A binder for this site faces a mixed chemical problem: greasy side chains, which favor burial, lie close to charged ones, which need water or a polar partner. The surface, made largely of strands and loops, belongs to the sulfur carrier subunit of molybdopterin synthase from a Planctomycetaceae bacterium.

The target's sequence is: MTLKIKLFAAAAQAIDSDHVRVACATPVTIPALKLLLIEQHPSLETILPYCRFAVDHEFISDDYAITADHELALIPPVSGG

The starting binder, a 77-residue miniprotein, is: SMSAAARRARARARRMIDRLNRVISEFGEGENEDVDEFEEVIEETEEALVSPELRRKYADLLEFARKMARKLREQQQ

Predicted complex (target, then binder):
């Protein structure tokens, strides 16, 4: 199945898109999702370790079980530029 | 071509979008707990988006930020 992840700021610039889709089975945790994202979208590799996920507009722990019903966003780190 | 006023509006919009992204990230890192500031930055950012093009470009970010601020406010009650 496919999860849709909204991208902002530097993450959106890295893909040149305001979203990305990742093929994965659910439920999935953040560490597993990050690995799938790097595999399927290599242009995110440099920024992704510093990004945080928001699930349904809340920051969550790494062991949270993400499903297709959740709204996902990738929040890049605070940077000067 | 763009006028001087349009260039200033885009520059202000960019500065406010950058500030909004910084505040969002600060909340995610636990470095900011001031929801009043978050809501104020959202409002100022929306005001800076004076053209339909800017509003369309950043509509998703603003909607996301508003929903996040609402949930953060609820968590403080």
């Amino acid at each position: 199945m496919t999860l849709k992840i909204k991208l902002f700021a530097a993450a959106a610039q890295a893909i040149d898109s305001d979203h990305v889709r990742v093929a994965c089975a659910t439920p999935v945790t953040i560490p597993a999702l990050k690995l799938l994202l790097i595999e399927q979208h290599p242009s995110l590799e440099t920024i992704l370790p510093y990004c945080r996920f928001a699930v349904d507009h809340e920051f969550i722990s790494d062991d949270y079980a993400i499903t297709a019903d959740h709204e996902l966003a990738l929040i890049p780190p605070v940077s000067g530029g | 071509s763009m006028s001087a006023a349009a260039r200033r509006a885009r520059a202000r919009a960019r500065r406010m979008i950058d500030r909004l992204n910084r505040v969002i990230s600060e909340f995610g890192e636990g470095e900011n707990e001031d929801v009043d500031e978050f809501e104020e930055v959202i409002e100022e950012t929306e005001e800076a988006l004076v053209s339909p093009e800017l509003r369309r470009k950043y509509a998703d970010l603003l909607e996301f930020a508003r929903k996040m601020a609402r949930k953060l406010r609820e968590q403080q009650q």

The structures and the changes in binding are all computed predictions, not measurements. The binder meets the target with its first and third helices. Every mutation is in the binder, and each round is built on, and compared with, the best design so far.

In the third helix, Leu61 rests against the target's Phe8. With L61N, is the binder predicted to become less sticky? No, stickier, and L61N is kept. Asn61 still touches Phe8, while in the first helix Glu26 and Glu29 reach the target's Val78, and Glu29 also meets Pro77. The binder's Arg22 leaves Val78, and its Phe64 leaves Ala54. A smaller, polar residue may let the helices settle differently, though the contact at position 61 does not itself explain the gain.

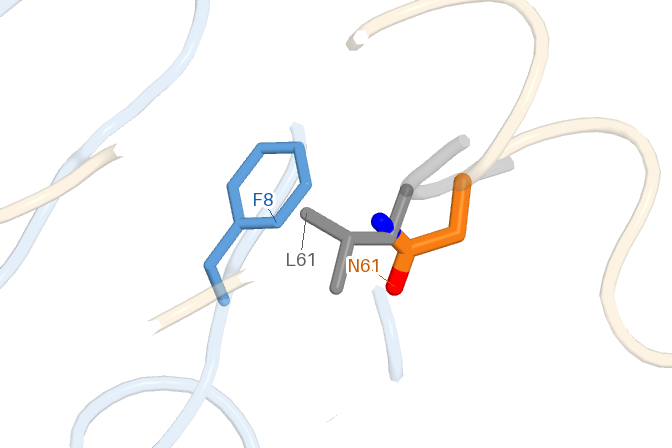
L61N beside the target's Phe8, with the old side chain gray, the new one orange and target residues blue. Throughout, dashed lines are the polar contacts of just the one model drawn; the discussion ignores those that don't recur across predictions.

The binder's Gly28 makes a backbone hydrogen bond to the target's Arg52, Phe64 lies among Lys6, Phe8, His57, Ala73 and Ile75, and Lys67 leans on His57. Is G28F/F64L/K67E likely to gain or lose affinity? It is likely to lose a great deal. The model cannot place this variant reliably. Added bulk at 28, a lost ring at 64 and a reversed charge at 67 are all possible causes.

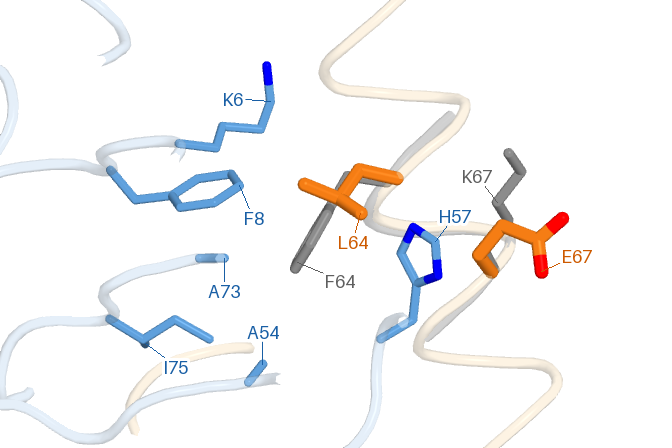
F64L and K67E laid onto the earlier pose, near the target's Phe8, His57 and Ile75.

The binder's Glu29 touches the target's Pro77 and Val78, hydrogen bonding to the latter's backbone, while Asp60 grazes Lys6 and Asn61 touches Phe8. Does E29Y/D60Q/N61R help or hurt predicted binding? It hurts. No dependable bound arrangement emerges. Two acids disappear and a long cation replaces the newly favored asparagine, but the effects cannot be separated.

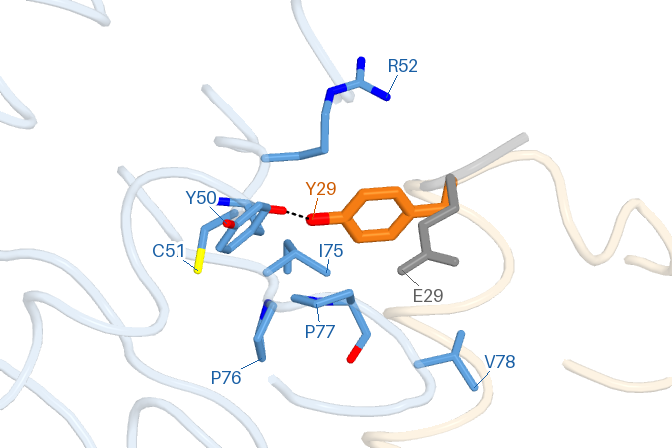
E29Y near the target's Arg52, Pro77 and Val78.

Taken alone, D60N neutralizes that third-helix aspartate at the fringe of the target's Lys6. Does it raise predicted binding? It doesn't; it lowers it. Asn60 hydrogen bonds to the target's Asp18, but the binder's Glu26 and Glu29 no longer pack on Val78. A negative charge near Lys6 may be worth more than the new bond.

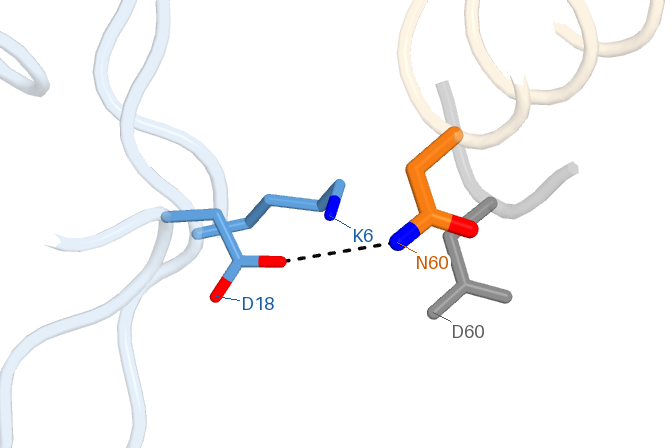
D60N with the target's Lys6 and Asp18.

In the first helix, Met16 has no lasting target contact and Asn21 only brushes the target's Phe8 and Ala9. In the third, Gln75 hydrogen bonds to Glu58. Does M16K/N21F/Q75K improve predicted binding, or is it a liability? It improves it, and all three mutations carry forward. Phe21 packs against Phe8, Ala9 and Pro76, Lys75 forms a salt bridge with Glu58, and Lys16 stays off the interface. The binder's Ile24 also reaches Phe59, although Glu29 loosens from Pro77 and Val78. Covering a nonpolar patch and pairing opposite charges could both contribute.

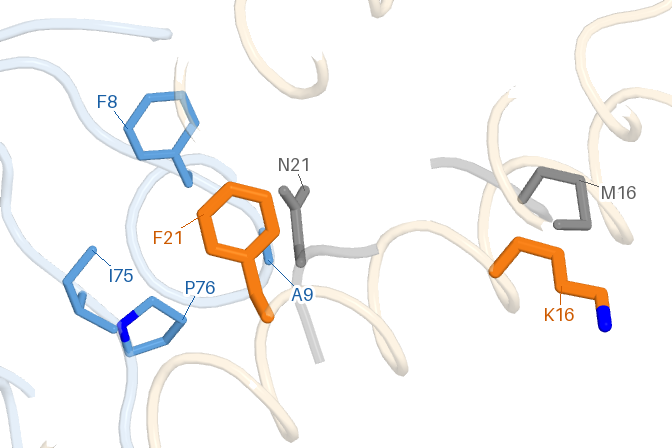
N21F and M16K, with the target's Phe8, Ala9, Ile75 and Pro76.

Gly28, in the first helix, holds the target's Arg52 through its backbone. How would G28Y change the modelled engagement? It weakens it sharply. The variant finds no convincing placement. Glycine probably allows a close approach that a large ring disturbs.

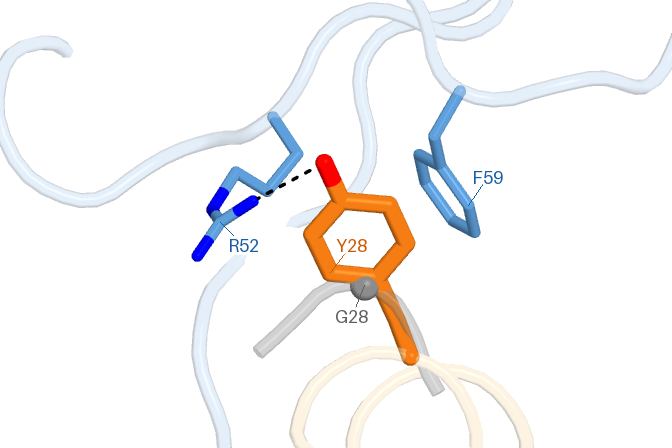
G28Y near the target's Arg52 and Phe59.

The binder's Phe21 now covers the target's Phe8, Ala9 and Pro76, while Glu29 skims Arg52 and Val78, and Asp60 skims Phe8. With F21V/E29V/D60Q, is the binder expected to become less sticky? Yes, much less. Val21 retains only Pro76, and Val29 remains marginal. Gln60 touches Lys6 and bonds to the backbone of the target's Asp18, but the binder's Lys71 loses its salt bridge to Glu58. Valine seems too short to span the patch, though the missing acids may also matter.

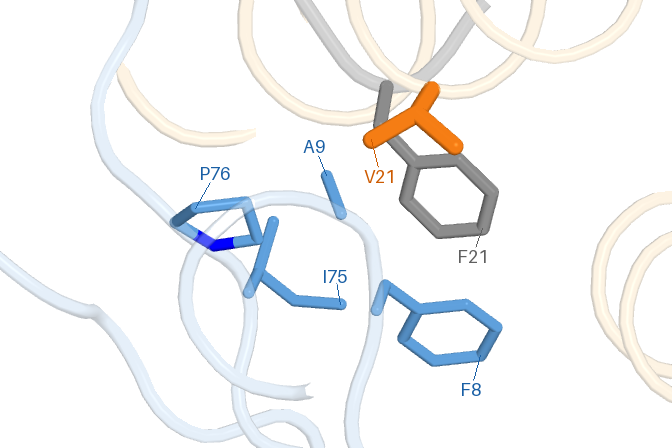
F21V with the target's Phe8, Ala9, Ile75 and Pro76.

The binder's Asp18 lies just within reach of the target's Ala9 and Gln13. Phe64 nestles among Phe8, Ala54, His57, Ala73 and Ile75, and Met68 rests on His57 and Phe59. Is D18T/F64Y/M68L likely to gain or lose affinity? A large loss is likely. The bound arrangement becomes uncertain. One suspect is tyrosine's hydroxyl, which is costly to bury in a mostly nonpolar pocket, but the other mutations could share the blame.

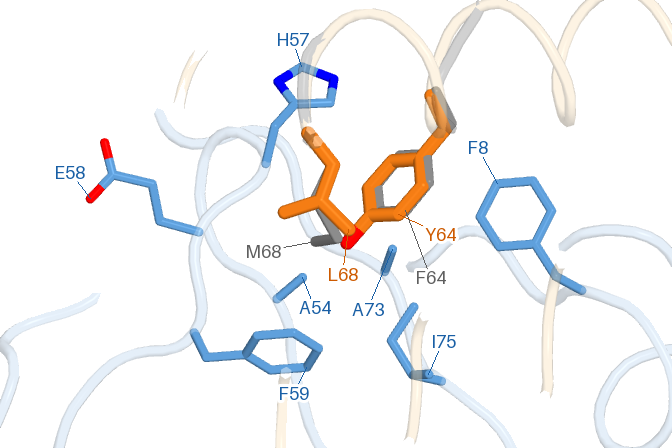
F64Y and M68L laid onto the earlier pose, near the target's Phe8, His57, Phe59 and Ile75.

Besides Phe64 and Met68, consider the binder's Arg22, which grazes the target's Val78 and Ser79, and Lys71, which pairs with Glu58 and bonds to the backbone of Asp56. Does R22Q/F64V/M68F/K71L help or hurt predicted binding? It hurts badly. The model settles on no trustworthy complex. Valine would probably underfill the pocket at 64, and leucine cannot make lysine's polar links.

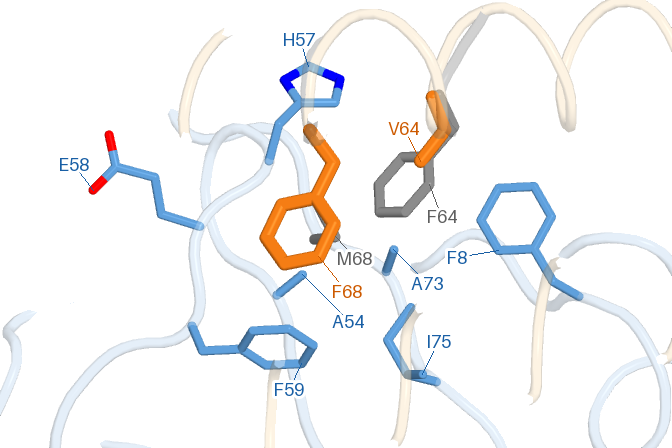
F64V and M68F laid onto the earlier pose, near the target's Phe8, His57, Glu58 and Phe59.

F21Y adds just a hydroxyl to the first-helix ring lying on the target's Phe8, Ala9 and Pro76. Does it raise predicted binding? It doesn't; it lowers it steeply. Tyr21 keeps Phe8 and Ala9 but loses Pro76, and the binder's Asp60 ends up near the like-charged Asp18 of the target. The patch appears to accommodate the polar tip poorly, perhaps shifting the binder.

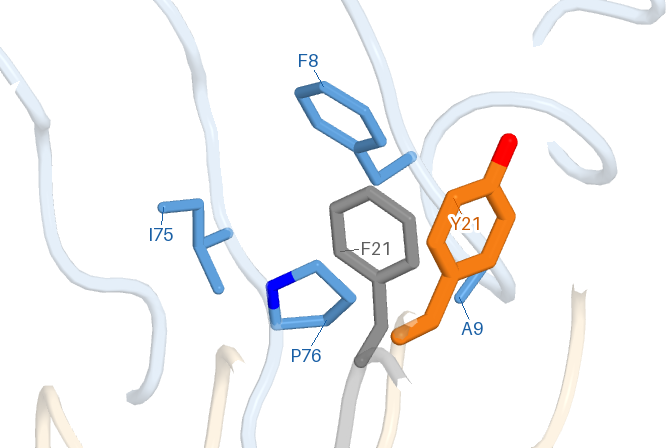
F21Y with the target's Phe8, Ala9, Ile75 and Pro76.

Between Phe21 on its patch and Gly28 at the target's Arg52, the binder's Ser25 touches Val78 and hydrogen bonds to the backbone of Pro76 and Val78. Does F21Y/S25H/G28F improve predicted binding, or is it a liability? It's a liability, though a milder one than F21Y alone. Tyr21 moves onto Ile75 and Pro76, His25 touches Ile75 and Val78 while keeping the Pro76 bond, and Phe28 spreads over Arg52, Phe53, Ala54, Phe59 and Ile75. The binder's Ile24 loses Ile75. A ring can therefore fit at 28, but apparently with a rearrangement that its new packing does not repay.

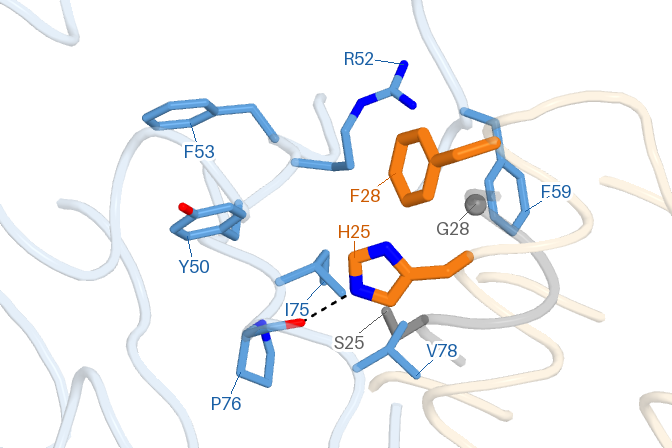
S25H and G28F near the target's Arg52, Phe59, Ile75, Pro76 and Val78.

The binder's Asp18, in the first helix, only skirts the target's Ala9 and Gln13. How would D18N change the modelled engagement? It leaves it about the same, and the mutation is not kept. Asn18 makes similarly faint contact, now including Ala10. The charge here probably contributes little.

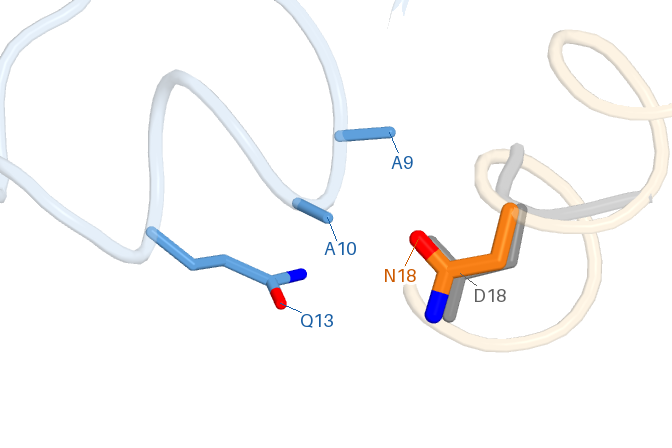
D18N beside the target's Ala9, Ala10 and Gln13.

The binder's Phe21, Asp60 and Phe64 all neighbor the target's Phe8, the rings closely and the acid faintly. With F21M/D60E/F64R, is the binder predicted to become less sticky? Yes, far less. No reliable docking is found. Both rings are gone, and putting arginine's charge into a greasy pocket is plausibly the harshest change.

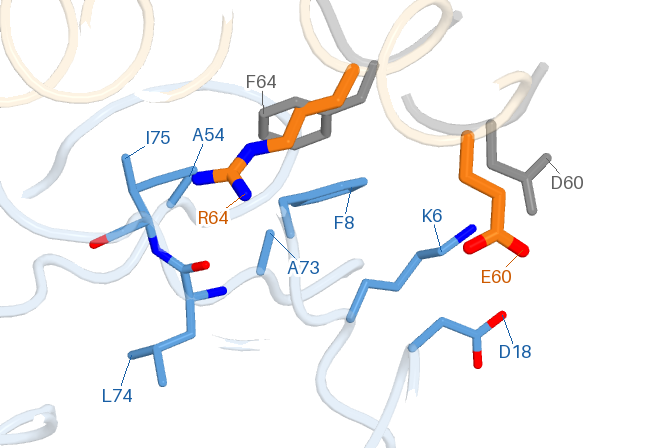
F64R and D60E laid onto the earlier pose, near the target's Lys6, Phe8, Ala54 and Ile75.

Around Gly28 and its bond to the target's Arg52, the binder's Glu26 brushes Val78, and Glu29 brushes both. Is E26M/G28Y/E29D likely to gain or lose affinity? It is likely to lose heavily. Met26 stays peripheral, Tyr28 lies on Arg52 and Phe59, and Asp29 forms a salt bridge with Arg52. The backbone bond from position 28 is gone, however, which again suggests that a ring spoils the close approach.

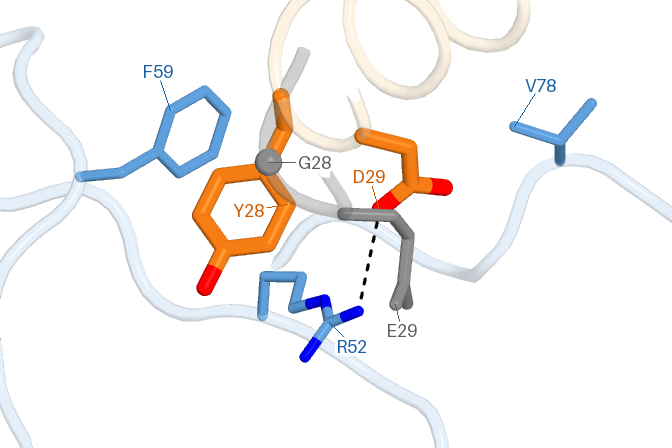
G28Y and E29D with the target's Arg52, Phe59 and Val78.

The binder's Asp18 sits at the edge by the target's Gln13, Phe64 fills its pocket, and Lys67 lies against His57. Does D18E/F64Y/K67F help or hurt predicted binding? It hurts greatly. The model is unsure where the variant sits. This second loss involving Tyr64 fits a pocket that disfavors a hydroxyl, though neither round isolates that mutation.

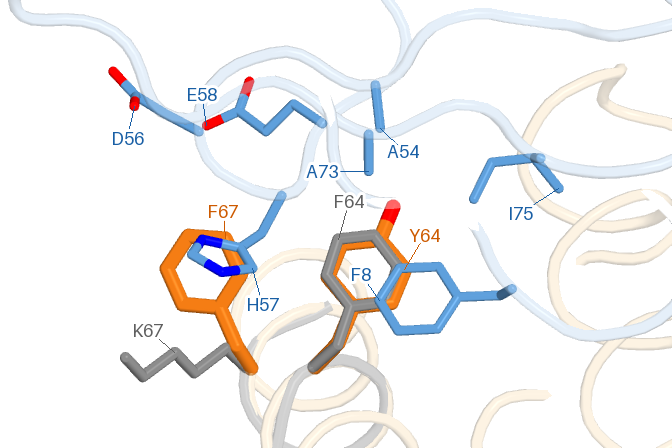
F64Y and K67F laid onto the earlier pose, near the target's Phe8, His57 and Ile75.

Met68, in the third helix, contacts the target's His57 and Phe59. Does M68F raise predicted binding? It doesn't; binding is essentially flat, so Met68 stays. Phe68 keeps both contacts and adds Glu58. Elsewhere the binder's Phe21 reaches Ile75, Lys71 reaches His57, and Asp18 bonds to Gln13. The site seems to accept either hydrophobic side chain, and extra contacts need not bring a gain.

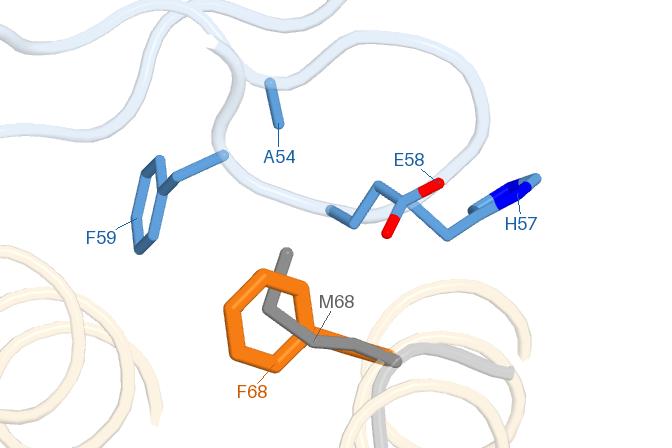
M68F beside the target's Ala54, His57, Glu58 and Phe59.

The binder's Ser25 bonds to the target's backbone at Pro76 and Val78, Asn32 sits in a loop without steady contact, Met68 lies on His57 and Phe59, and Lys75 pairs with Glu58. Does S25A/N32Q/M68F/K75R improve predicted binding, or is it a liability? It improves it, and all four mutations are kept. Ala25 gives up the hydrogen bonds but still packs on Val78, Gln32 stays clear, Phe68 again adds Glu58, and Arg75 maintains the salt bridge. Since M68F alone was neutral, the gain presumably needs at least one of the others. Alanine's preference for helices and arginine's broader charged group are both candidates.

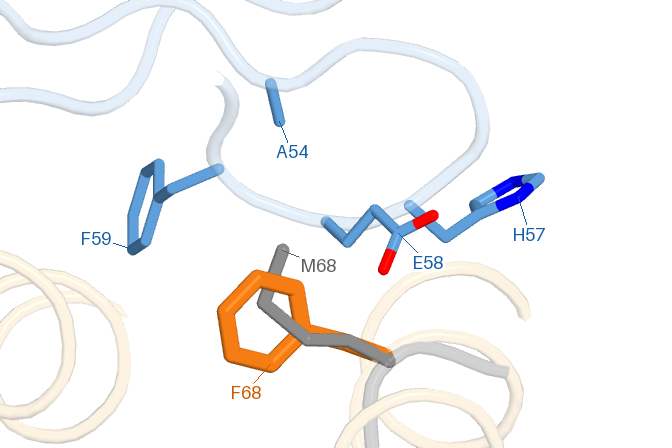
M68F near the target's Ala54, His57, Glu58 and Phe59.

That variant is the overall best, with a confidently modelled interface and far better predicted binding than the start. Its sequence is: SMSAAARRARARARRKIDRLFRVIAEFGEGEQEDVDEFEEVIEETEEALVSPELRRKYADNLEFARKFARKLRERQQ

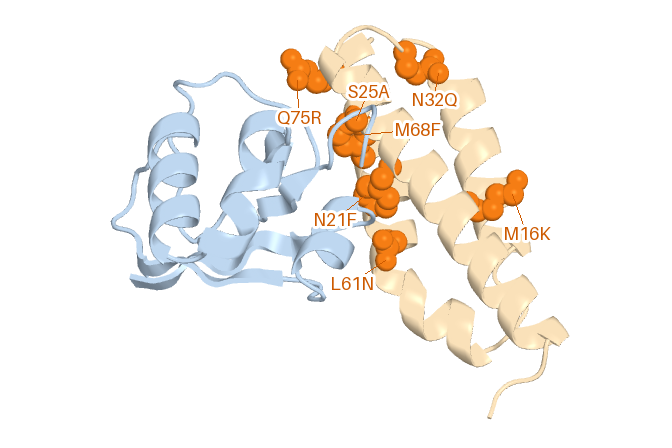
The final complex, with the target pale blue, the binder pale orange and side chains that differ from the start as orange spheres.

For this target, the predictions favor a nonpolar center with matched charges around it. Phenylalanines at binder positions 21 and 64 cover the target's Phe8 and Ile75, helped by Ile24, while methionine or phenylalanine at 68 rests on His57 and Phe59. Small residues suit the rest of the first helix's contact face, with alanine or serine at 25 against Val78 and glycine at 28 bonding to Arg52. Asparagine is preferred to leucine at 61. At the rim, the binder's Asp60 pairs with the target's Lys6, Glu29 with Arg52, and Lys71 and Arg75 with Glu58.

The predictions argue against tyrosine at 21, aromatic rings at 28 and neutralizing Asp60. They also discourage shrinking Phe21 or replacing Phe64, although those changes were only ever tried alongside others.